# Reading a nanobody interface, mutation by mutation

The target is a polyketide cyclase/dehydrase/lipid transport protein from Actinomycetes, possibly a single domain of it.

Target sequence: MTRDSRHISVTIERPAADVYTYAADPSNLPQWAAGLANSAVEFDDGEWVAESPMGRVRVSFARRNDFGVLDHTVTLPSGESVFNPLRVISYGDSCEVVFTVRRRPSMTEAEFDSDADAVSRDLASLKRRCEAH

Starting nanobody (VHH) binder: EVQLVESGGGLVQTGDSLRLSCAASGSISRIYLMAWFRQAPGKQRELVARVSRGGSTDYADFAKVRFTISRDTAKQTVYLQMSSLRPEDTAVYYCAVLSLAKTYWGQGTQVTVSS

Structure prediction before any mutation:
């Protein structure tokens, strides 16, 4: 079985603790986690539940922690889940944010590249928002 | 900005086939679901079919036998192959894409099936 991963990262010129606090705050998640904004979204005990015309989507984050862990699982209406490792790693007065993209067996190389590109854009958005405040 | 453009609609006769396509352009975050909806005159918009990023598909009862949804993720495109069309399939067909919790909609393409 062949497994393949890409670790997409961005450097954010803000302390790790500040970036983690911003990114982990339920009130901020819709701003940088593309697709949560302006939906009928409920947050309950670490889980976002979004009702959409395409069905109910759940996003479950790792519990609040001091280790920079923002790992989360997206659960689709089919019951399919997508686990997204996401870490905030201290780097002096700055931090590195790392999102791990995993290639599923059914993905072509082009699909994997497209997924990685989308993640890179999401991380760039997080960087812009953190550095604006 | 995300734009969804449907194509492939038109006027056909009962029993005909059509293939709809919908191409997404612009900066889209990760796509989790792609779908087709339809809206007949005087009716509410209804799900026809959806496909997940893992390839799992789901169909409305009226579509299960006659319609097939598929996607080309590299082209950010979703397709609906419609077979054995009936007059009751007459509707505007809309493409939809879900990025996490946000749904993007196309402008729609008209499908008209005559007796």
């Amino acid at each position: 079985m062949t497994r393949d991963s890409r670790h997409i990262s961005v450097t954010i010129e803000r302390p790790a603790a500040d970036v983690y606090t911003y990114a982990a705050d339920p009130s901020n998640l819709p701003q940088w986690a593309a697709g949560l904004a302006n939906s009928a979204v409920e947050f309950d005990d670490g889980e976002w539940v979004a009702e959409s015309p395409m069905g109910r989507v759940r996003v479950s984050f790792a519990r609040r922690n001091d280790f920079g862990v923002l790992d989360h699982t997206v659960t689709l209406p089919s019951g399919e889940s997508v686990f997204n490792p996401l870490r905030v790693i201290s780097y002096g007065d700055s931090c590195e944010v790392v999102f791990t993209v995993r290639r599923r067996p059914s993905m072509t190389e082009a699909e994997f590249d497209s997924d990685a590109d989308a993640v890179s854009r999401d991380l760039a958005s997080l960087k812009r928002r953190c550095e604006a405040h | 900005e995300v734009q969804l453009v449907e194509s492939g609609g038109g006027l056909v006769q009962t029993g005909d086939s059509l293939r709809l396509s919908c191409a997404a352009s612009g900066s889209i975050s990760r796509i989790y679901l792609m779908a087709w909806f339809r809206q007949a005159p005087g009716k509410q918009r209804e799900l026809v079919a959806r496909v997940s990023r893992g390839g799992s598909t789901d169909y409305a009862d009226f579509a299960k036998v006659r319609f097939t949804i598929s996607r080309d993720t590299a082209k950010q495109t979703v397709y609906l192959q419609m077979s054995s069309l009936r007059p009751e399939d007459t509707a505007v067909y809309y493409c939809a894409v879900l990025s996490l919790a946000k749904t993007y909609w196309g402008q729609g393409t008209q499908v008209t099936v005559s007796s």

The target's site combines hydrophobic strand residues (V57, V74, L76, V82), nearby polar ones (E80, N84) and loops bearing M54, P77 and R104. Helices contribute G35, L36 and a charged stretch from E111 to D122.

All structures and binding effects described here are predicted rather than measured. Numbering is sequential along each chain, not by an antibody scheme. Mutations are always in the binder, and each design is made from, and compared with, the best design so far.

## 1. A96Q

Can A96Q, in CDR3, be regarded as beneficial for engaging the target?

Result: No, it is predicted to be highly detrimental. Binder A96 only grazes target M54, and with glutamine the complex cannot be modelled reliably. A longer, polar side chain may not fit beside that methionine.

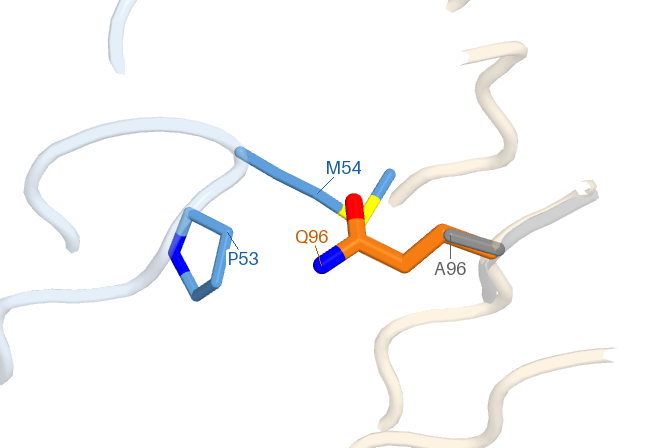
A96Q overlaid on the earlier pose near target P53 and M54, with the old side chain gray, the new one orange and target residues blue. These views use one predicted model apiece and draw its polar contacts as dashes; a bond that most other predictions lack is treated as absent in the text.

## 2. S27N

Is there any binding benefit from S27N, in CDR1?

Result: None. It is a major predicted liability. The serine lightly brushes target R121, whereas the asparagine variant has no dependable binding geometry. So slight a contact does not explain the loss.

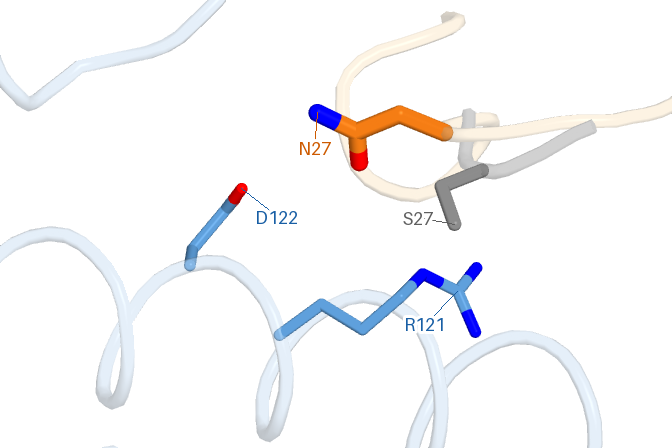
S27N overlaid on the earlier pose, with target R121 and D122.

## 3. S27D

What is the effect of S27D on binding?

Result: Negative, and strongly so in the prediction. Aspartate might be expected to turn serine's faint contact with target R121 into a salt bridge, yet no credible complex emerges. A nearby opposite charge is evidently not enough.

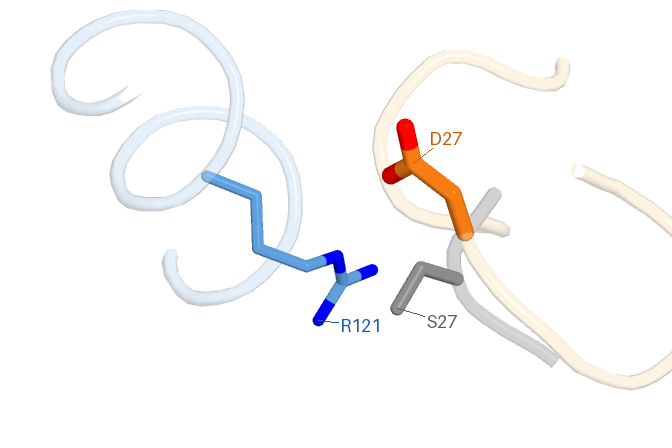
S27D overlaid on the earlier pose, with target R121.

## 4. R30K

Does R30K, in CDR1, count as beneficial?

Result: No, it is computed to be very harmful. Binder R30 forms a salt bridge with target D115, hydrogen-bonds to N84 and rests against F99 and V119. With lysine, the binder's placement becomes uncertain. The charge is retained, so arginine's reach and branched hydrogen-bonding group probably matter.

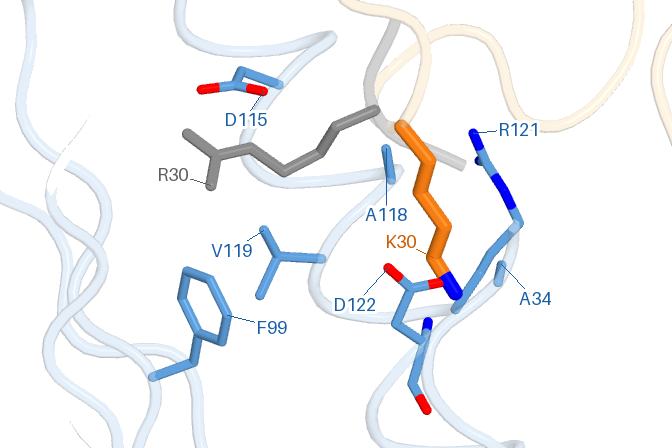
R30K overlaid on the earlier pose, with target residues including F99, D115 and V119.

## 5. R53K

Does binding gain anything from R53K, in CDR2?

Result: No, a large loss is predicted. Binder R53 lies against target V82, pairs with D115 and makes a backbone hydrogen bond to R104, whose like charge is close by. Lysine yields no trustworthy complex. It may keep the repulsion while reproducing the favorable contacts poorly.

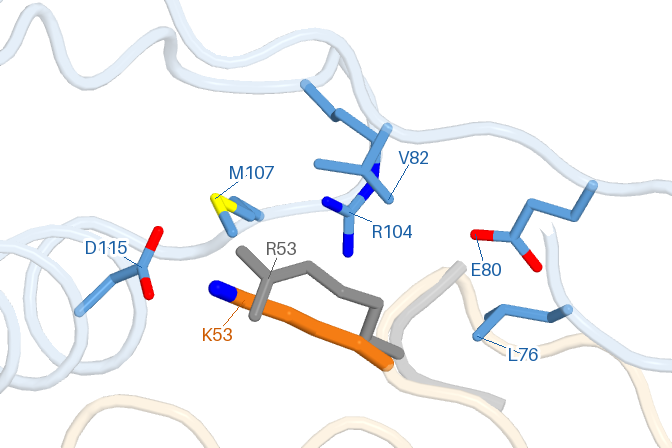
R53K overlaid on the earlier pose, with target residues including V82, R104 and D115.

## 6. S99Q

How does S99Q, in CDR3, affect binding?

Result: Negatively, according to the model. Both side chains merely skim target A34 and G35. Elsewhere, binder I28 loses its backbone hydrogen bond to target R121, and binder R30 loses its links to target N84 and D115. The larger residue may displace CDR1.

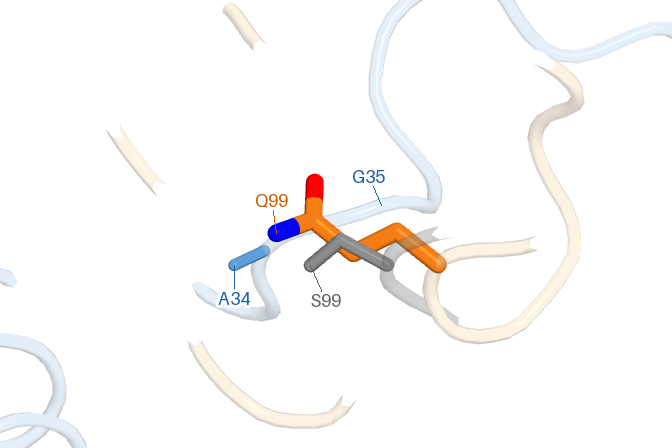
S99Q, with target A34 and G35.

## 7. L33I

Can L33I, in CDR1, be considered helpful?

Result: No, it is predicted to be severely detrimental. Binder L33 nestles against target M54 and P77, but the isoleucine variant cannot be positioned with confidence. Both are hydrophobic, so branching closer to the backbone may be what spoils the fit.

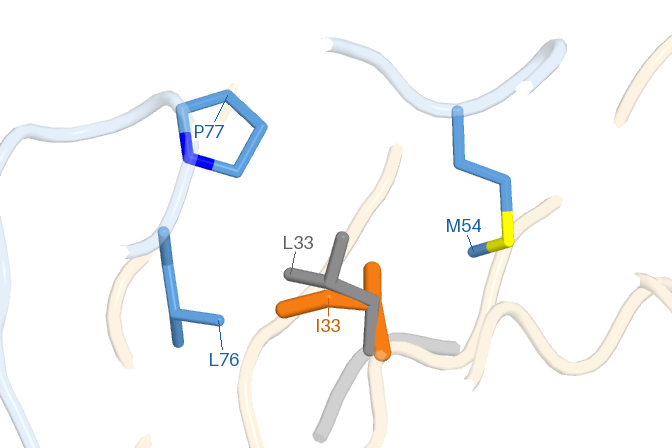
L33I overlaid on the earlier pose, with target M54, L76 and P77.

## 8. S56N

Is there any binding benefit from S56N, in CDR2?

Result: Yes, a predicted benefit. Serine hardly reaches target S78 and E80, while asparagine hydrogen-bonds to E80. Its longer side chain plausibly brings a donor within range of the carboxylate. Binder R71 also no longer sits close to the like charge of target R104. S56N is carried forward.

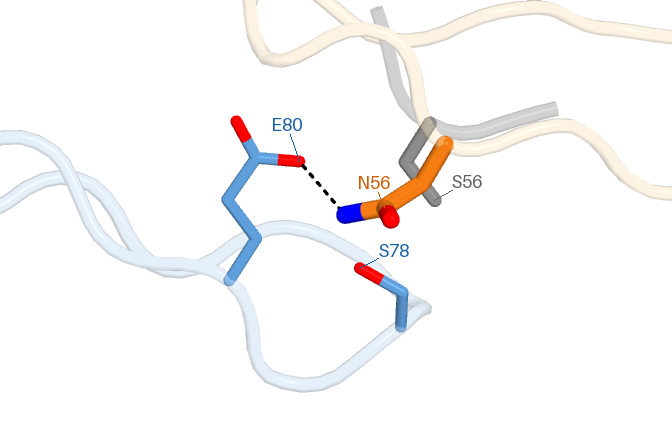
S56N, with target S78 and E80.

## 9. R53H/T103K

What is the effect of R53H/T103K, in CDR2 and CDR3?

Result: Sharply negative in the prediction. Beforehand, binder R53 contacts target V82 and D115, and binder T103 grazes target S52, P53 and M54. Afterwards, no reliable arrangement is found. Neither mutation can be blamed individually.

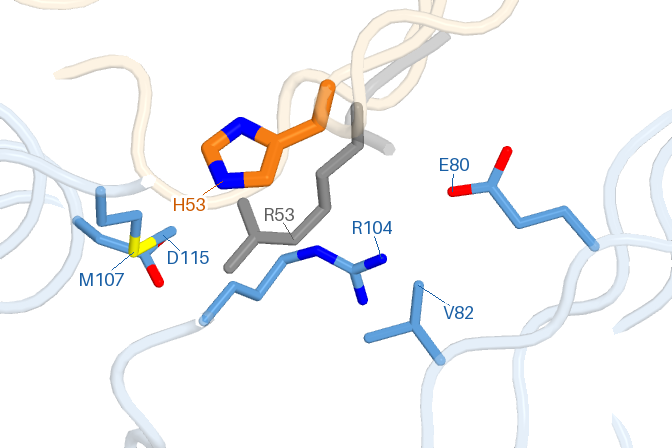
R53H overlaid on the earlier pose, with target residues including V82, R104 and D115.

## 10. A35I

Can A35I, in CDR1, be regarded as beneficial?

Result: No, it is modelled as highly detrimental. Binder A35 sits against target M54, and isoleucine leaves the binding mode unresolved. There may be room for little more than a methyl group.

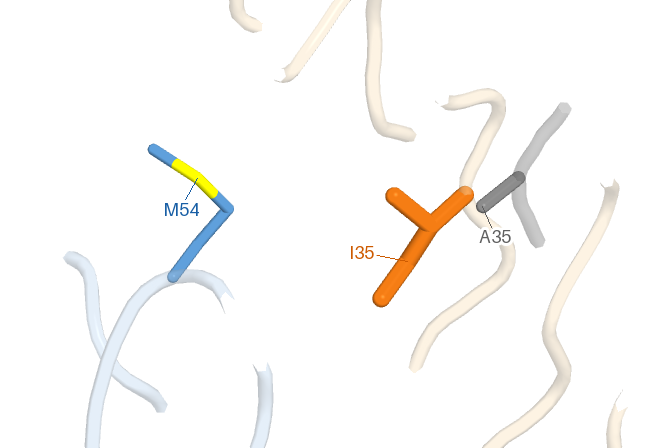
A35I, with target M54.

## 11. S27K/R53V

Does S27K/R53V, in CDR1 and CDR2, offer any binding benefit?

Result: Yes, binding is predicted to improve. Lysine leans on target R121, as serine does in the best design so far. Valine gives up arginine's contacts with target V82 and D115 and makes a backbone hydrogen bond to S106.

Binder T73 gains a backbone hydrogen bond to target E111, although binder D72 approaches that same acid and binder A35 loses contact with target M54. Removing a positive charge near target R104 may help, but the credit cannot be divided. Both mutations are carried forward.

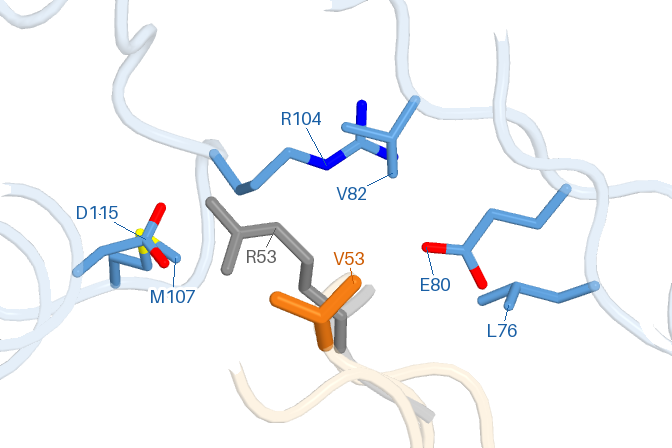
R53V, with target residues including V82, R104 and D115.

## 12. S99R

What does S99R, in CDR3, do to binding?

Result: Weakens it, greatly so in the prediction. Serine skims target G35, and arginine adds only glancing contact with A34 and A118. Binder K27 leaves target R121 for a salt bridge with D117, binder S29 and R30 gain contacts with the same helix, and binder V53 loses its bond to target S106. As with glutamine, extra bulk here seems to disturb CDR1.

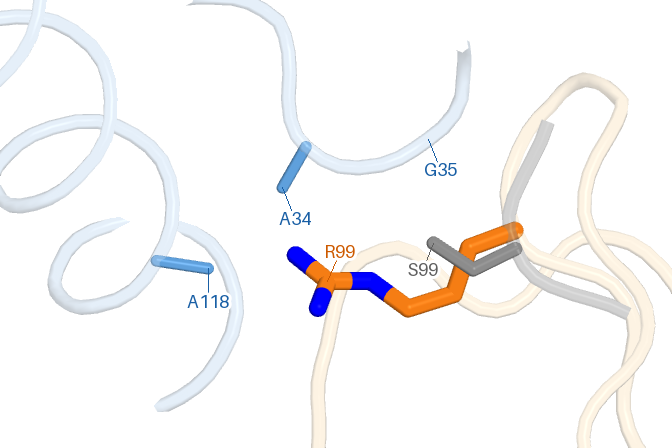
S99R, with target A34, G35 and A118.

## 13. L98F

Is L98F, in CDR3, beneficial for engaging the target?

Result: Yes, it is predicted to be beneficial. Leucine contacts target M54, while phenylalanine reaches both M54 and V57. Binder A35 and R50 also settle against that methionine. Fuller hydrophobic coverage apparently outweighs the loss of binder V53's bond to target S106 and binder T73's contacts with target E111. L98F is carried forward.

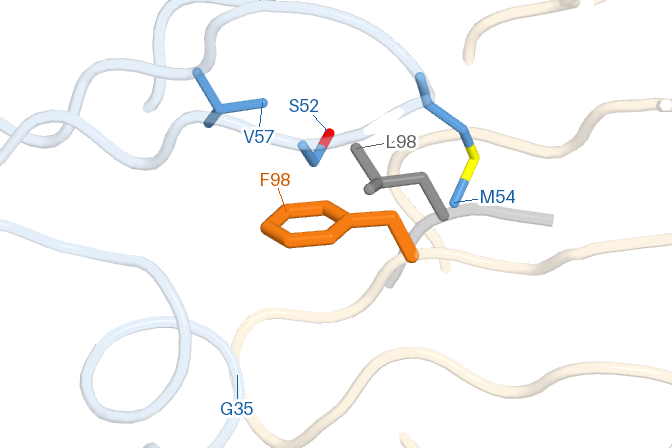
L98F, with target G35, S52, M54 and V57.

## 14. Y32M/S52D

Is there any benefit from Y32M/S52D, in CDR1 and CDR2?

Result: None. The pair is a serious computed liability. Binder Y32 covers target V74, L76 and V82 and hydrogen-bonds to N84, while binder S52 hydrogen-bonds to target E80. The variant gives no convincing complex. Losing the ring and placing an acid beside E80 could each contribute.

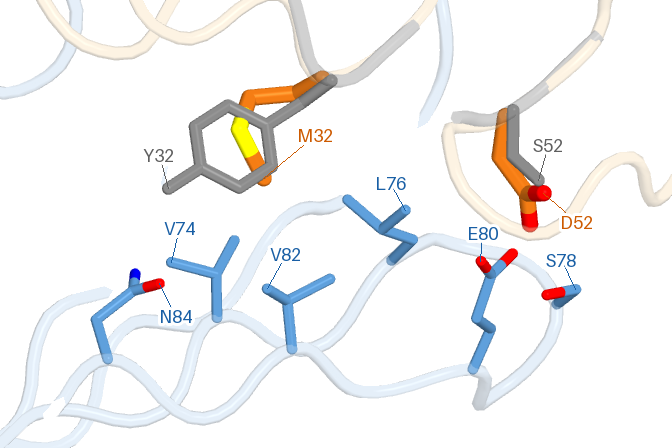
Y32M/S52D overlaid on the earlier pose, with target V74, L76, S78, E80, V82 and N84.

## 15. R50W

What is the effect of R50W, in CDR2?

Result: Negative, by a wide predicted margin. Arginine lies along target M54 and P77 and hydrogen-bonds to the M54 backbone. Tryptophan touches M54 and S78 but loses that bond and the P77 contact. Binder R30 and A74 also lose packing with target D115 and E111, respectively. Bulk seems a poor substitute for a well-placed donor.

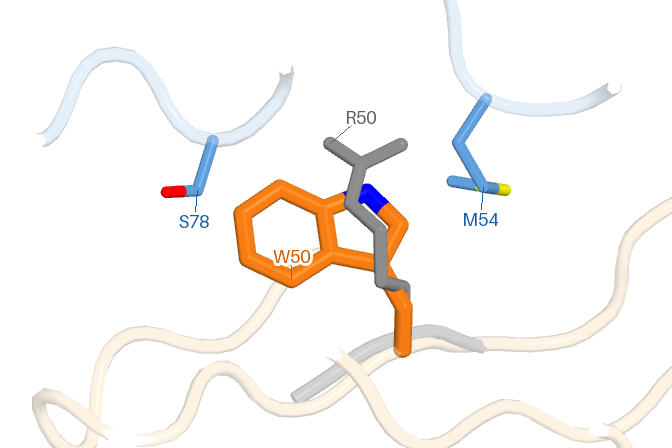
R50W, with the old binder overlaid on the new pose beside target M54 and S78.

## 16. Y32W

Can Y32W, in CDR1, be counted as beneficial?

Result: No, it is predicted to be very detrimental. Tryptophan still covers target V74, L76 and V82, but tyrosine's hydrogen bond to N84 disappears, and binder L100 loses contact with target V74. The patch appears to suit a smaller ring tipped with a hydroxyl.

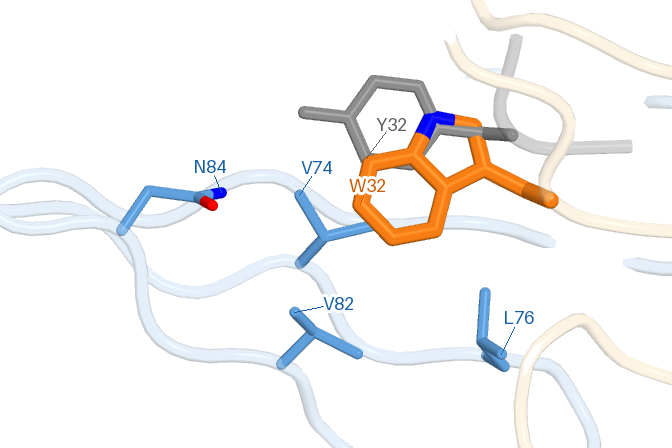
Y32W, with target V74, L76, V82 and N84.

## 17. Y32M

Does binding benefit from Y32M alone?

Result: No, it is a predicted liability. Methionine keeps just a faint contact with target L76, giving up V74, V82 and the bond to N84, although binder T73 regains its backbone bond to target E111. The setback is smaller than with Y32M/S52D, suggesting that S52D adds harm in that pair. The contacts do not explain why methionine costs less than tryptophan.

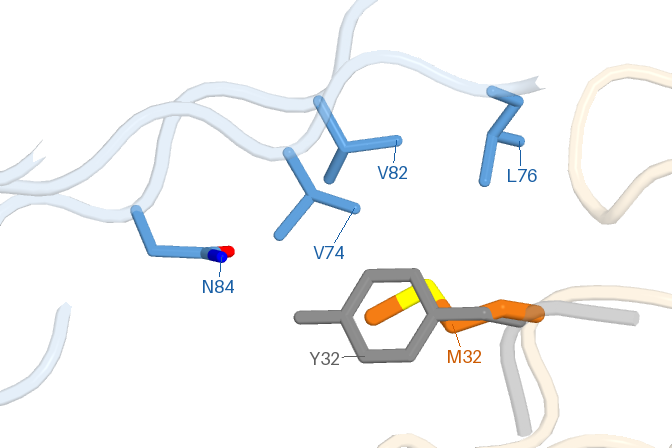
Y32M, with target V74, L76, V82 and N84.

## 18. S29W

What is the effect of S29W, in CDR1?

Result: Negative, and heavily so in the model. Binder S29 hydrogen-bonds to target D122, while the tryptophan variant finds no dependable placement. The large ring probably crowds the helix as well as removing the hydroxyl.

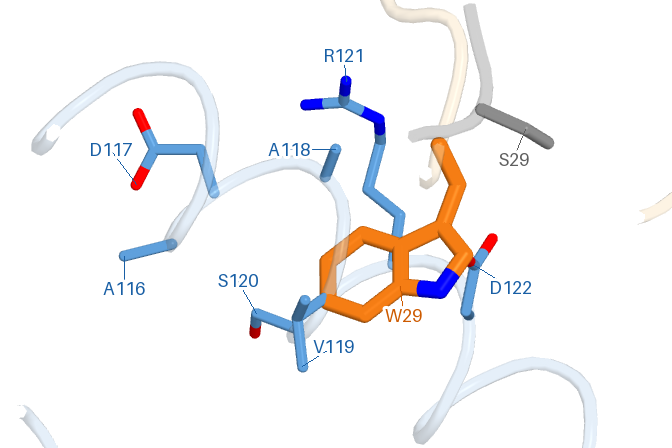
S29W overlaid on the earlier pose, with target A116 through D122.

## The resulting design

The best design overall carries S27K/R53V/S56N/L98F. It is predicted to bind far better than the starting nanobody, with a confidently modelled interface.

Final sequence: EVQLVESGGGLVQTGDSLRLSCAASGKISRIYLMAWFRQAPGKQRELVARVSVGGNTDYADFAKVRFTISRDTAKQTVYLQMSSLRPEDTAVYYCAVFSLAKTYWGQGTQVTVSS

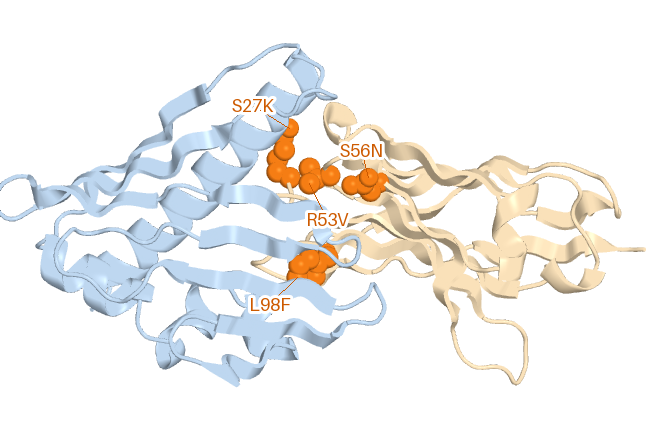
The whole final complex, with the target pale blue, the binder pale orange and side chains that differ from the start as orange spheres.

## What this target wants

The predictions favor a fitted hydrophobic surround for target M54, supplied by binder L33, F37 and F98, with small alanines at 35 and 96. Binder L100 and A101 add backbone hydrogen bonds around target G35.

They also favor specific polar partners. Binder Y32 covers the target's hydrophobic strands while bonding to N84, binder R30 links target N84 and D115, and binder R50 reaches the target's M54 backbone. Small, neutral donors suit the target's acids: binder S29 for D122, and binder S52 and N56 for E80. Binder K27 and V53 are supported only as a pair.

The predictions argue against enlarging binder positions 29, 35, 96 and 99, replacing Y32 or R50, or putting asparagine or aspartate at 27. Even conservative swaps such as R30K, R53K and L33I are disfavored, suggesting that exact shape matters here as much as chemical class.